# A minibinder against an Actinomycetes ATP-binding protein

Target sequence: MRTLHEAVDRCRTLVVEGPDGIARSGLLAELVRSGFMIRRSRGHLHHVDPTRPYRELLAAPGRLAVDGGIIHELVYGPLRRGHSRVTWIQALDFAESVAERDGALLHLTDSGHRPDSESAEAADAYRRAFRTLAQHVPVVTLDVGGPSPPIRAPSAPDLQLGRCKGQLTVGWKQTA

Starting binder, 78 residues: SVISEEAVNEILDLSQEVAEKLNEEDATVLNRVAAYAIDDREMYEEFLAFLREYKDKPAAEIARALRALFDDYERRNS

Predicted complex (target, then binder):
Amino acid sequence: MRTLHEAVDRCRTLVVEGPDGIARSGLLAELVRSGFMIRRSRGHLHHVDPTRPYRELLAAPGRLAVDGGIIHELVYGPLRRGHSRVTWIQALDFAESVAERDGALLHLTDSGHRPDSESAEAADAYRRAFRTLAQHVPVVTLDVGGPSPPIRAPSAPDLQLGRCKGQLTVGWKQTA
Amino acid sequence: SVISEEAVNEILDLSQEVAEKLNEEDATVLNRVAAYAIDDREMYEEFLAFLREYKDKPAAEIARALRALFDDYERRNS
């Protein structure tokens, strides 16, 4: 599985993850249009079981797109607190749960964003994590690069521009 | 698209809050209404008002009002 179109066509569950600050509302809107129900991570860590919020996101019925997943703690825990409350074994279990739901991971990148120090380290950590997880679950990398125009009601000129460079109904290019 | 990234985020967050109270069939209808609302400013404002009014109501009341809204949006988009 190498493209967003393949993922949308074949998958019942998608999990969208990438560094904080990557604009993703246009992708999420497109997934809604494709029939996915969006569940968004609240960022709350459970005090006893830090994996519980991620399992709860996956419990939703139907065609599901989850915005945010377990890799966020693996990446940002070390950067912000010096340690992760989630282990790699737990992240692999989550990835296998996504695969068992006929799912894929969508790895967001932004080649047009100028990162600060934390963002650059986070981007590297996500890249390494997704390279490993790709051995256990389908992963599609999506570059949302460049400015993303607001999502607008379609008209013929806007839809054409949204499919061209720098427009965002499909302004994220299929790069994987 | 007639709505901003912030507007998309607001409607998705409120939709999630409401959907968590609904069964799968009703949550699916909610999502179809959301798909219409993302692409039309008037429908967006109407759906946003619906979400704000109904988020604290019982699931059965939400489901009835949601069906009426969905039927209306289906008519306007046929």
């Amino acid at each position: 599985m190498r493209t967003l179109h393949e993922a949308v066509d074949r998958c019942r569950t998608l999990v969208v993850e990438g560094p904080d600050g990557i604009a993703r509302s246009g992708l999420l809107a497109e997934l809604v249009r494709s029939g996915f129900m969006i569940r968004r991570s609240r960022g709350h860590l459970h005090h006893v079981d830090p994996t519980r919020p991620y399992r709860e996101l996956l419990a939703a019925p139907g065609r599901l797109a989850v915005d945010g997943g377990i890799i966020h703690e693996l990446v940002y825990g070390p950067l912000r607190r010096g340690h992760s409350r989630v282990t790699w074994i737990q992240a692999l279990d989550f990835a296998e749960s996504v695969a068992e739901r006929d799912g894929a991971l969508l790895h967001l990148t932004d080649s047009g964003h100028r990162p600060d120090s934390e963002s650059a380290e986070a981007a590297d950590a996500y890249r390494r994590a997704f390279r490993t997880l790709a051995q256990h679950v389908p992963v599609v990398t999506l570059d949302v690069g460049g400015p993303s125009p607001p999502i607008r009601a379609p008209s013929a000129p806007d839809l054409q521009l949204g499919r061209c460079k720098g427009q965002l109904t499909v302004g994220w290019k299929q790069t994987a | 698209s007639v709505i901003s990234e912030e507007a998309v985020n607001e409607i998705l967050d409120l939709s999630q809050e409401v959907a968590e109270k609904l069964n799968e069939e009703d949550a699916t209808v909610l999502n179809r209404v959301a798909a219409y609302a993302i692409d039309d400013r008037e429908m967006y404002e109407e759906f946003l008002a619906f979400l704000r009014e109904y988020k604290d109501k019982p699931a059965a009341e939400i489901a009835r009002a949601l069906r009426a809204l969905f039927d209306d949006y289906e008519r306007r988009n046929s």

All structures and effects described here were computed, and no binding was measured.

## Helix 1 and its neighbors

Step 1 made Q16->V/A27->H/T28->M/D40->M in the binder. Q16 had rested against target R39 and hydrogen-bonded to the R40 backbone, A27 and T28 grazed target M37, and D40 made no lasting contact. Predicted affinity turned out far lower. The binder shifted, V16 met target I38, H27 met M37, and neither new methionine engaged. Valine's side chain cannot hydrogen-bond, which may explain part of the loss.

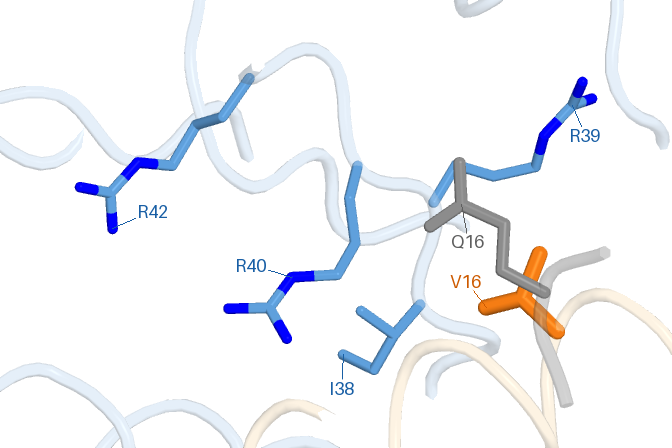
Q16->V near target I38, R39 and R40, with the old side chain gray, the new one orange and target residues blue. Throughout, dashed lines are the polar contacts of just the one model drawn; a bond that most other predictions lack is treated as absent in the text.

Step 2 tried E5->A/L12->E. E5 had lain against target A23 and S25, and L12 against target L28 and I38. The model had this binder gripping much more loosely than the current lead, still the starting design. No reliable pose emerged, plausibly because a charge is costly to bury between hydrophobic side chains.

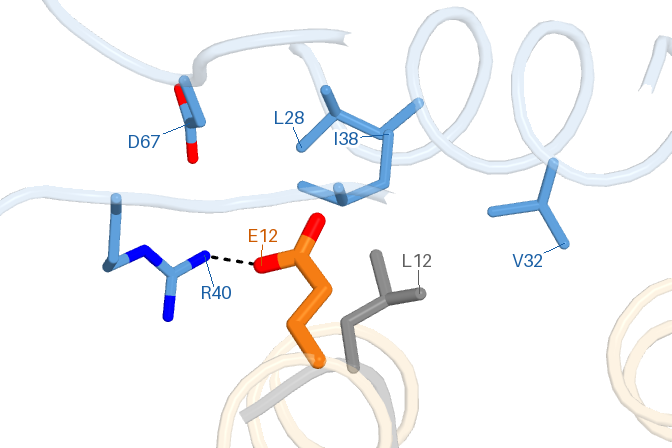
L12->E near target L28, V32 and I38.

Step 3, E5->R/A35->T, reversed the charge beside target A23 and S25 and enlarged an alanine that brushed target V32 and R33. The binder was predicted to bind far less strongly. It could not be placed with confidence, and either the new charge or threonine's branching could have been responsible.

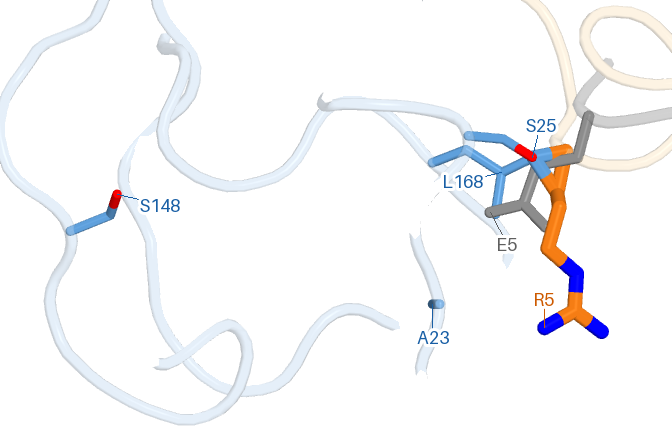
E5->R near target A23 and S25.

Step 4 paired E5->L/N9->S, again altering the contact with target A23 and S25, along with an asparagine hydrogen-bonded to target R40. Computed binding was sharply down, with no dependable pose. Serine may have been too short to reach R40.

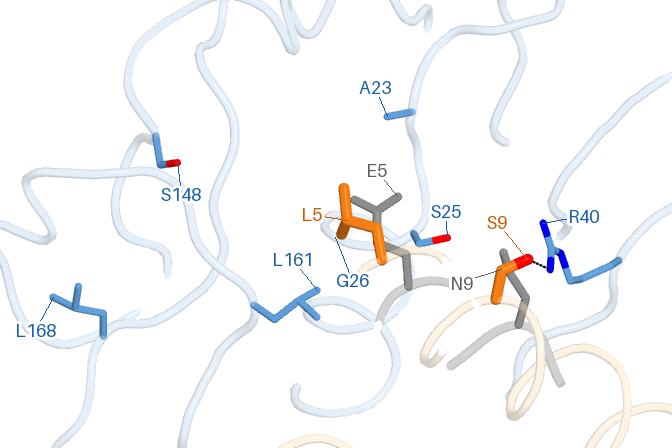
E5->L/N9->S near target A23, S25 and R40.

Step 5 made V2->I/L12->Q/A19->V/E24->Y. L12 had touched target L28 and I38, and E24 target P61, while V2 and A19 had no steady partner. Predicted affinity stood far below that of the current lead, and the placement was uncertain. As in step 2, a polar residue facing a hydrophobic patch was a reasonable suspect, though only one of several.

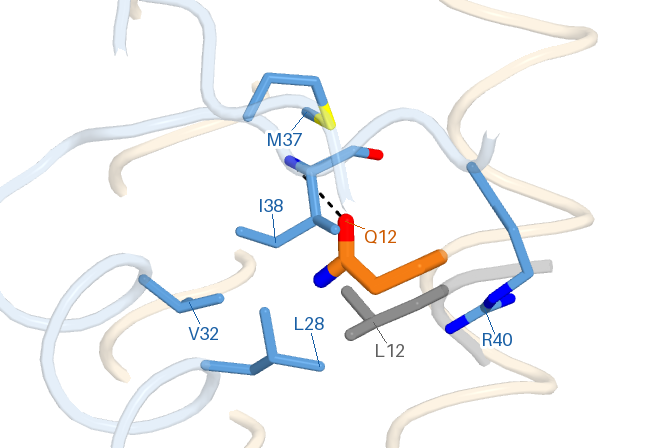
L12->Q near target L28, V32 and I38.

Step 6, D13->G/A35->E, replaced the salt-bridge partner of target R40 and the alanine near target V32 and R33. The variant ranked far beneath the current lead in predicted binding. No convincing complex formed. Glycine cannot pair with arginine and tends to loosen helices, while glutamate may have crowded V32.

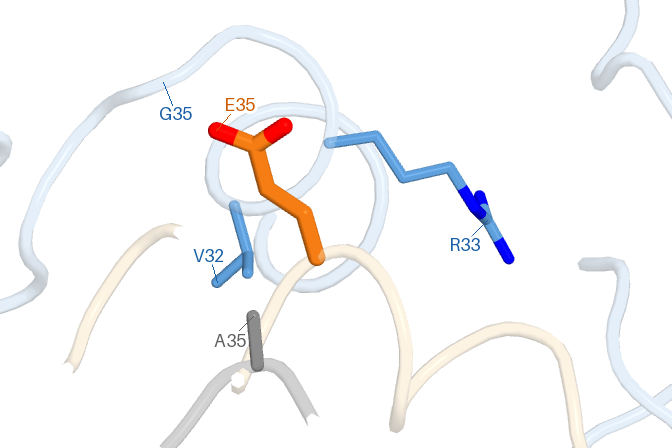
A35->E near target V32, R33 and G35.

Step 7 tried V8->I/D13->I. V8 had sat against target S25, and D13 had paired with target R40. Modelled affinity came out lower. In a shifted pose, I8 kept the S25 contact but I13 only skimmed R40, making the lost salt bridge the likelier cause.

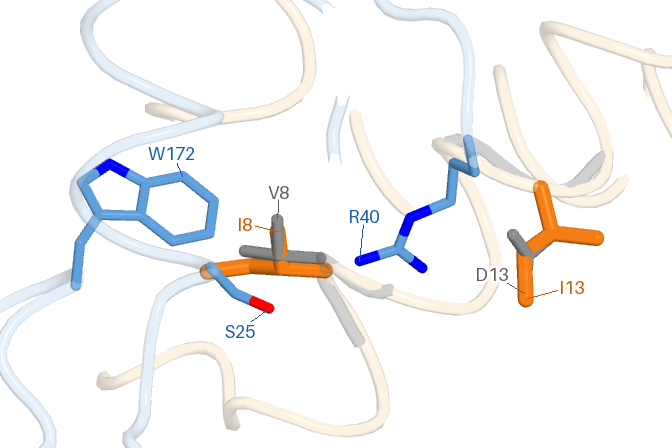
V8->I/D13->I near target S25 and R40, with the old binder laid onto the new pose.

Step 8, V8->Y/A35->L, enlarged the residue against target S25 and the one bordering target V32 and R33. The predicted grip was much looser than the current lead's, and no trustworthy pose was found. Either side chain may have been too bulky. Every larger residue at position 35 had accompanied such a loss, though always alongside another substitution.

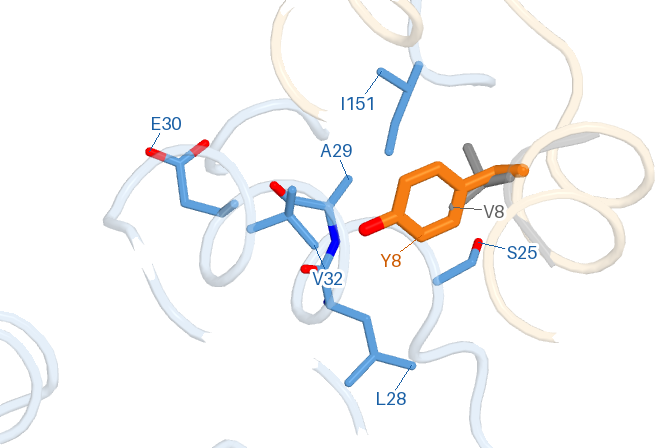
V8->Y near target S25, L28 and A29, with the variant laid onto the earlier design's pose.

## Helix 1 along the target's strand

Step 9 made E5->L/Q16->S. E5 had contacted target A23 and S25, and Q16 target R39 and the R40 backbone. This binder was expected to bind about as strongly, and the current lead stayed. After a shift, L5 made a backbone hydrogen bond to S25, while S16 lay against R40 and preserved the bond to its backbone. Glutamate thus seemed dispensable at position 5, pointing toward N9->S as the trouble in step 4.

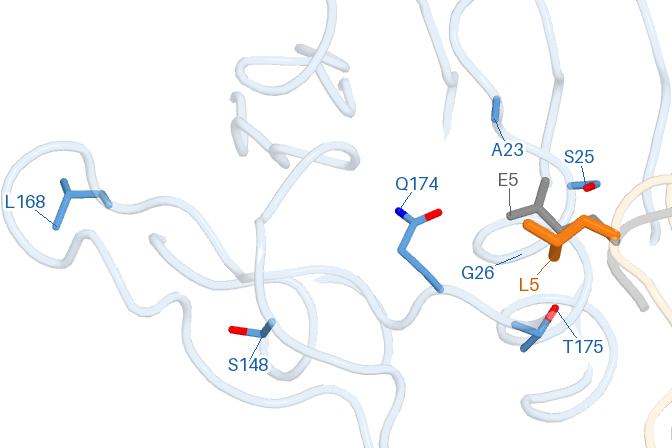
E5->L near target A23, S25 and G26.

Step 10 combined N9->H/Q16->E/E24->K/A27->L. The old residues had touched target R40, R39 and R40, P61, and M37, respectively. Predicted binding was steeply down. In the altered pose, H9 and E16 kept the hydrogen bonds to R40, and L27 met M37. E16 gained salt bridges to target R39 and R42, and binder D13 to R42, while K24 left P61. These mostly favorable-looking contacts did not explain the drop.

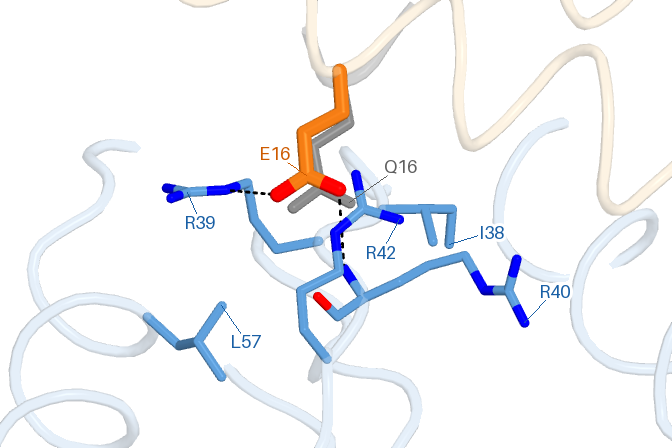
Q16->E near target R39, R40 and R42.

Step 11, E5->K/I38->W, changed the residue beside target A23 and S25 and the helix 2 isoleucine nestled against target A29 and V32. Computed affinity fell far below the current lead's, without a credible pose. Tryptophan may have been too large to sit against the target's helix, although a positive charge at position 5 had also featured in step 3.

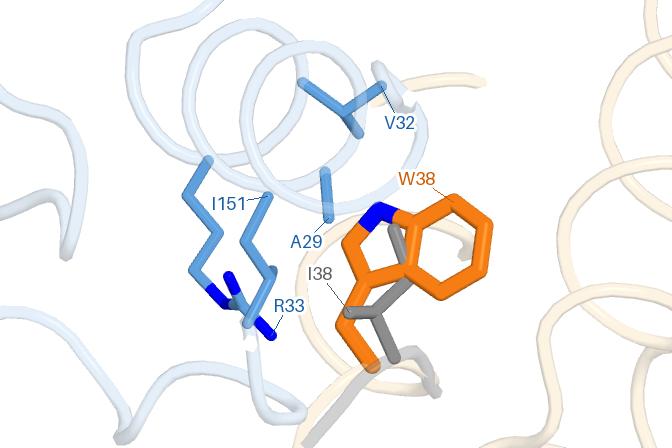
I38->W near target A29, V32 and R33.

Step 12 tried Q16->M/E20->N. Q16 had engaged target R39 and the R40 backbone, whereas E20 had no stable contact. The variant placed below the current lead as a predicted binder. The pose moved: M16 spread over target I38, R39 and R40, N20 grazed R39, and binder V8 reached target L168. Extra packing apparently did not make up for the missing backbone hydrogen bond.

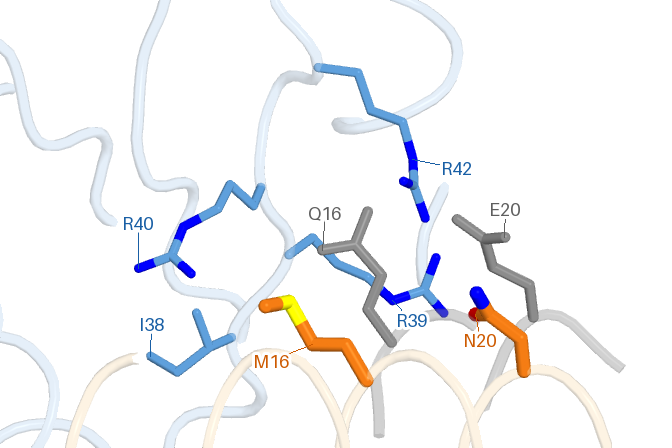
Q16->M/E20->N near target I38, R39, R40 and R42.

## The interface rim and helix 2

Step 13 made V8->I/M43->Q. V8 had touched target S25, while M43, in helix 3, made no steady target contact. Predicted affinity turned out higher, and this became the current lead. With the pose adjusted, I8 reached target A29 as well as S25, and Q43 remained unengaged. Isoleucine's extra carbon plausibly improved the fit, a benefit that losing D13 may have masked in step 7, but M43->Q could also have helped.

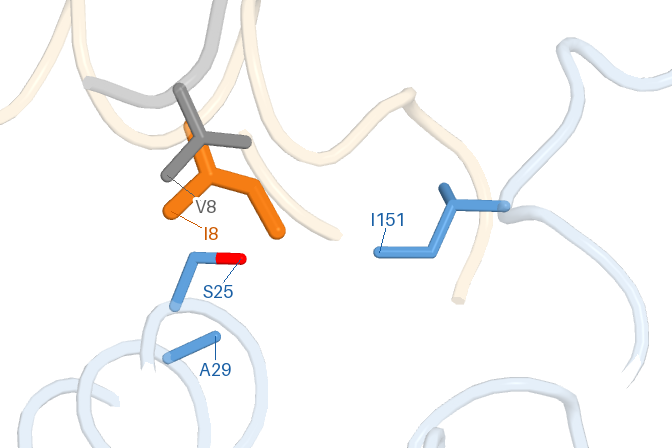
V8->I near target S25 and A29.

Step 14 added A19->S/F47->Y to that design. Neither old residue had a lasting contact with the target. The binder was modelled as gripping more tightly than the current lead, and both substitutions were carried forward. The pose shifted and S19 hydrogen-bonded to target R39, while Y47 stayed clear. A small hydroxyl suits an arginine neighbor and offered the most direct explanation, though it was not tested alone.

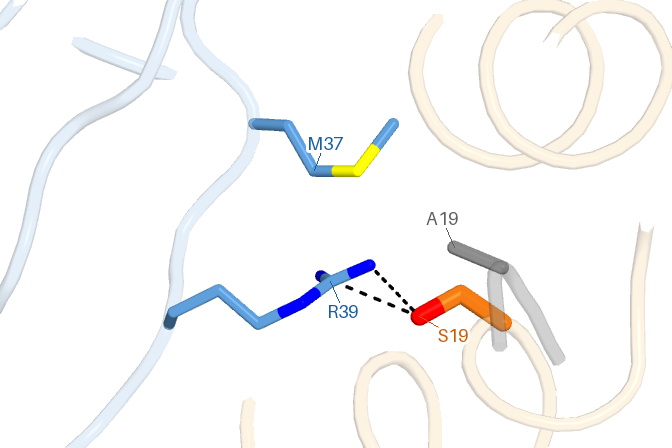
A19->S near target M37 and R39.

Step 15 tried E20->W/I38->Q. E20 had lacked a steady partner, and binder I38 had rested on target A29 and V32. The variant was predicted to bind much less strongly. In a shifted pose, Q38 kept both neighbors and hydrogen-bonded to the A29 backbone, while W20 hardly reached target R39. Binder E5 gained contact with target S25, but binder D39 lost its packing against target R33. A polar amide probably suited the hydrophobic A29 and V32 surface poorly.

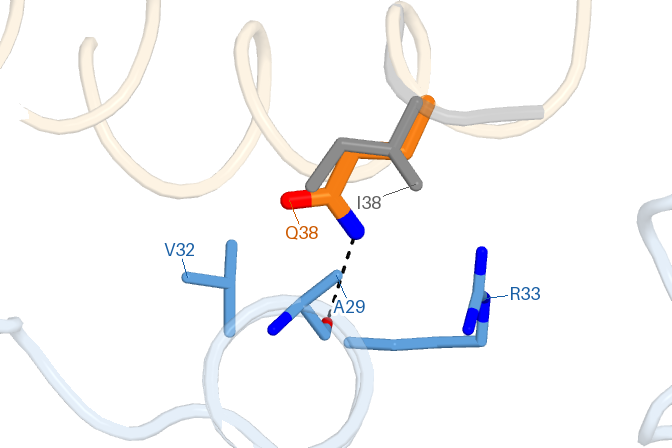
I38->Q near target A29, V32 and R33, with the old binder laid onto the new pose.

Step 16 combined E10->I/V33->T/I38->L/E53->R. Of these, only I38 had steadily touched the target, at A29 and V32. Computed binding was up, giving a new current lead with all four substitutions. L38 retained both contacts and added a backbone hydrogen bond to target R33, and the other three stayed off the interface. Leucine is similar in size to isoleucine and more comfortable in a helix, so it may have seated better, although the others could have contributed indirectly.

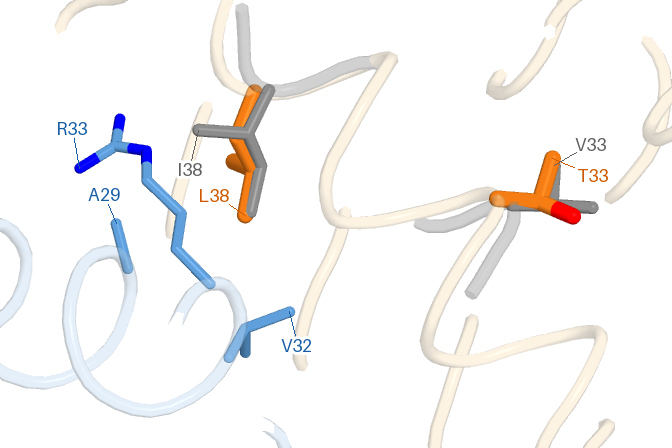
I38->L/V33->T near target A29, V32 and R33.

Step 17 made E20->D/A34->F. By then E20 lightly touched target R39, and A34 grazed target V32. Predicted affinity stood below that of the current lead. D20 formed salt bridges with target R39 and R42, and F34 met target I38, but the binder moved. Binder E5 came to lie against the like-charged target D20 and hydrogen-bonded to the target G21 backbone. Binder I8, L12 and A27 lost target A29, L28 and M37, respectively. The phenyl ring may have levered these contacts apart.

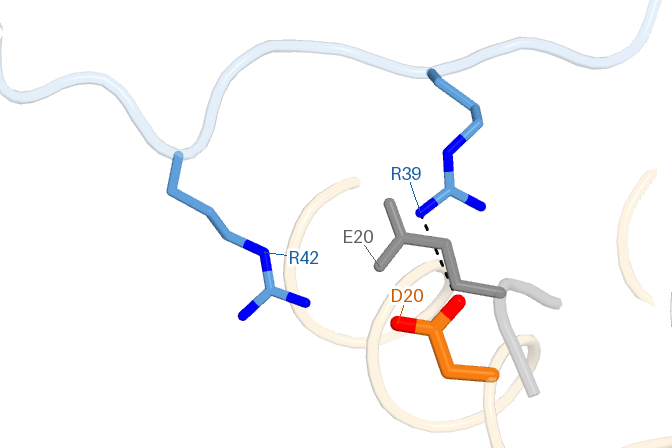
E20->D near target R39 and R42.

## The whole interface

The best design came from step 16 and carried V8->I/E10->I/A19->S/V33->T/I38->L/M43->Q/F47->Y/E53->R. It had a confidently modelled interface and was predicted to bind far better than the starting design.

Final sequence: SVISEEAINIILDLSQEVSEKLNEEDATVLNRTAAYALDDREQYEEYLAFLRRYKDKPAAEIARALRALFDDYERRNS

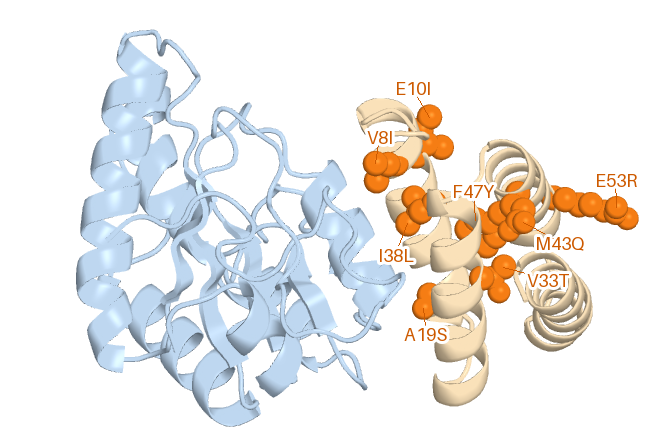
The final complex, with the target pale blue, the binder pale orange and side chains that differ from the start as orange spheres.

Since substitutions always came in groups, preferences at single positions remained inferences. The predictions favored medium-sized aliphatic side chains against the target's helix and adjoining strand: binder I8 on S25 and A29, L12 on L28 and I38, and L38 on A29 and V32. Alanine suited binder position 35, close against target V32.

Around that core, they favored polar partners for the target's arginines and exposed backbone. Binder N9 and D13 held R40, Q16 bonded to its backbone (serine also seemed tolerated), S19 bonded to R39, and D39 paired with R33. Binder N31, never varied, bonded to the target F36 backbone and joined A27 against target M37, while binder E24 rested on target P61.

The predictions argued against polar residues at binder positions 12 and 38, aromatic bulk at 8, 34 and 38, anything larger at 35, hydrophobic replacements at 13 and 16, and possibly positive charge at 5. New salt bridges toward target R39 and R42 did not by themselves signal better predicted binding. The favored designs kept the existing contacts and added to them with modest changes in side-chain size or shape.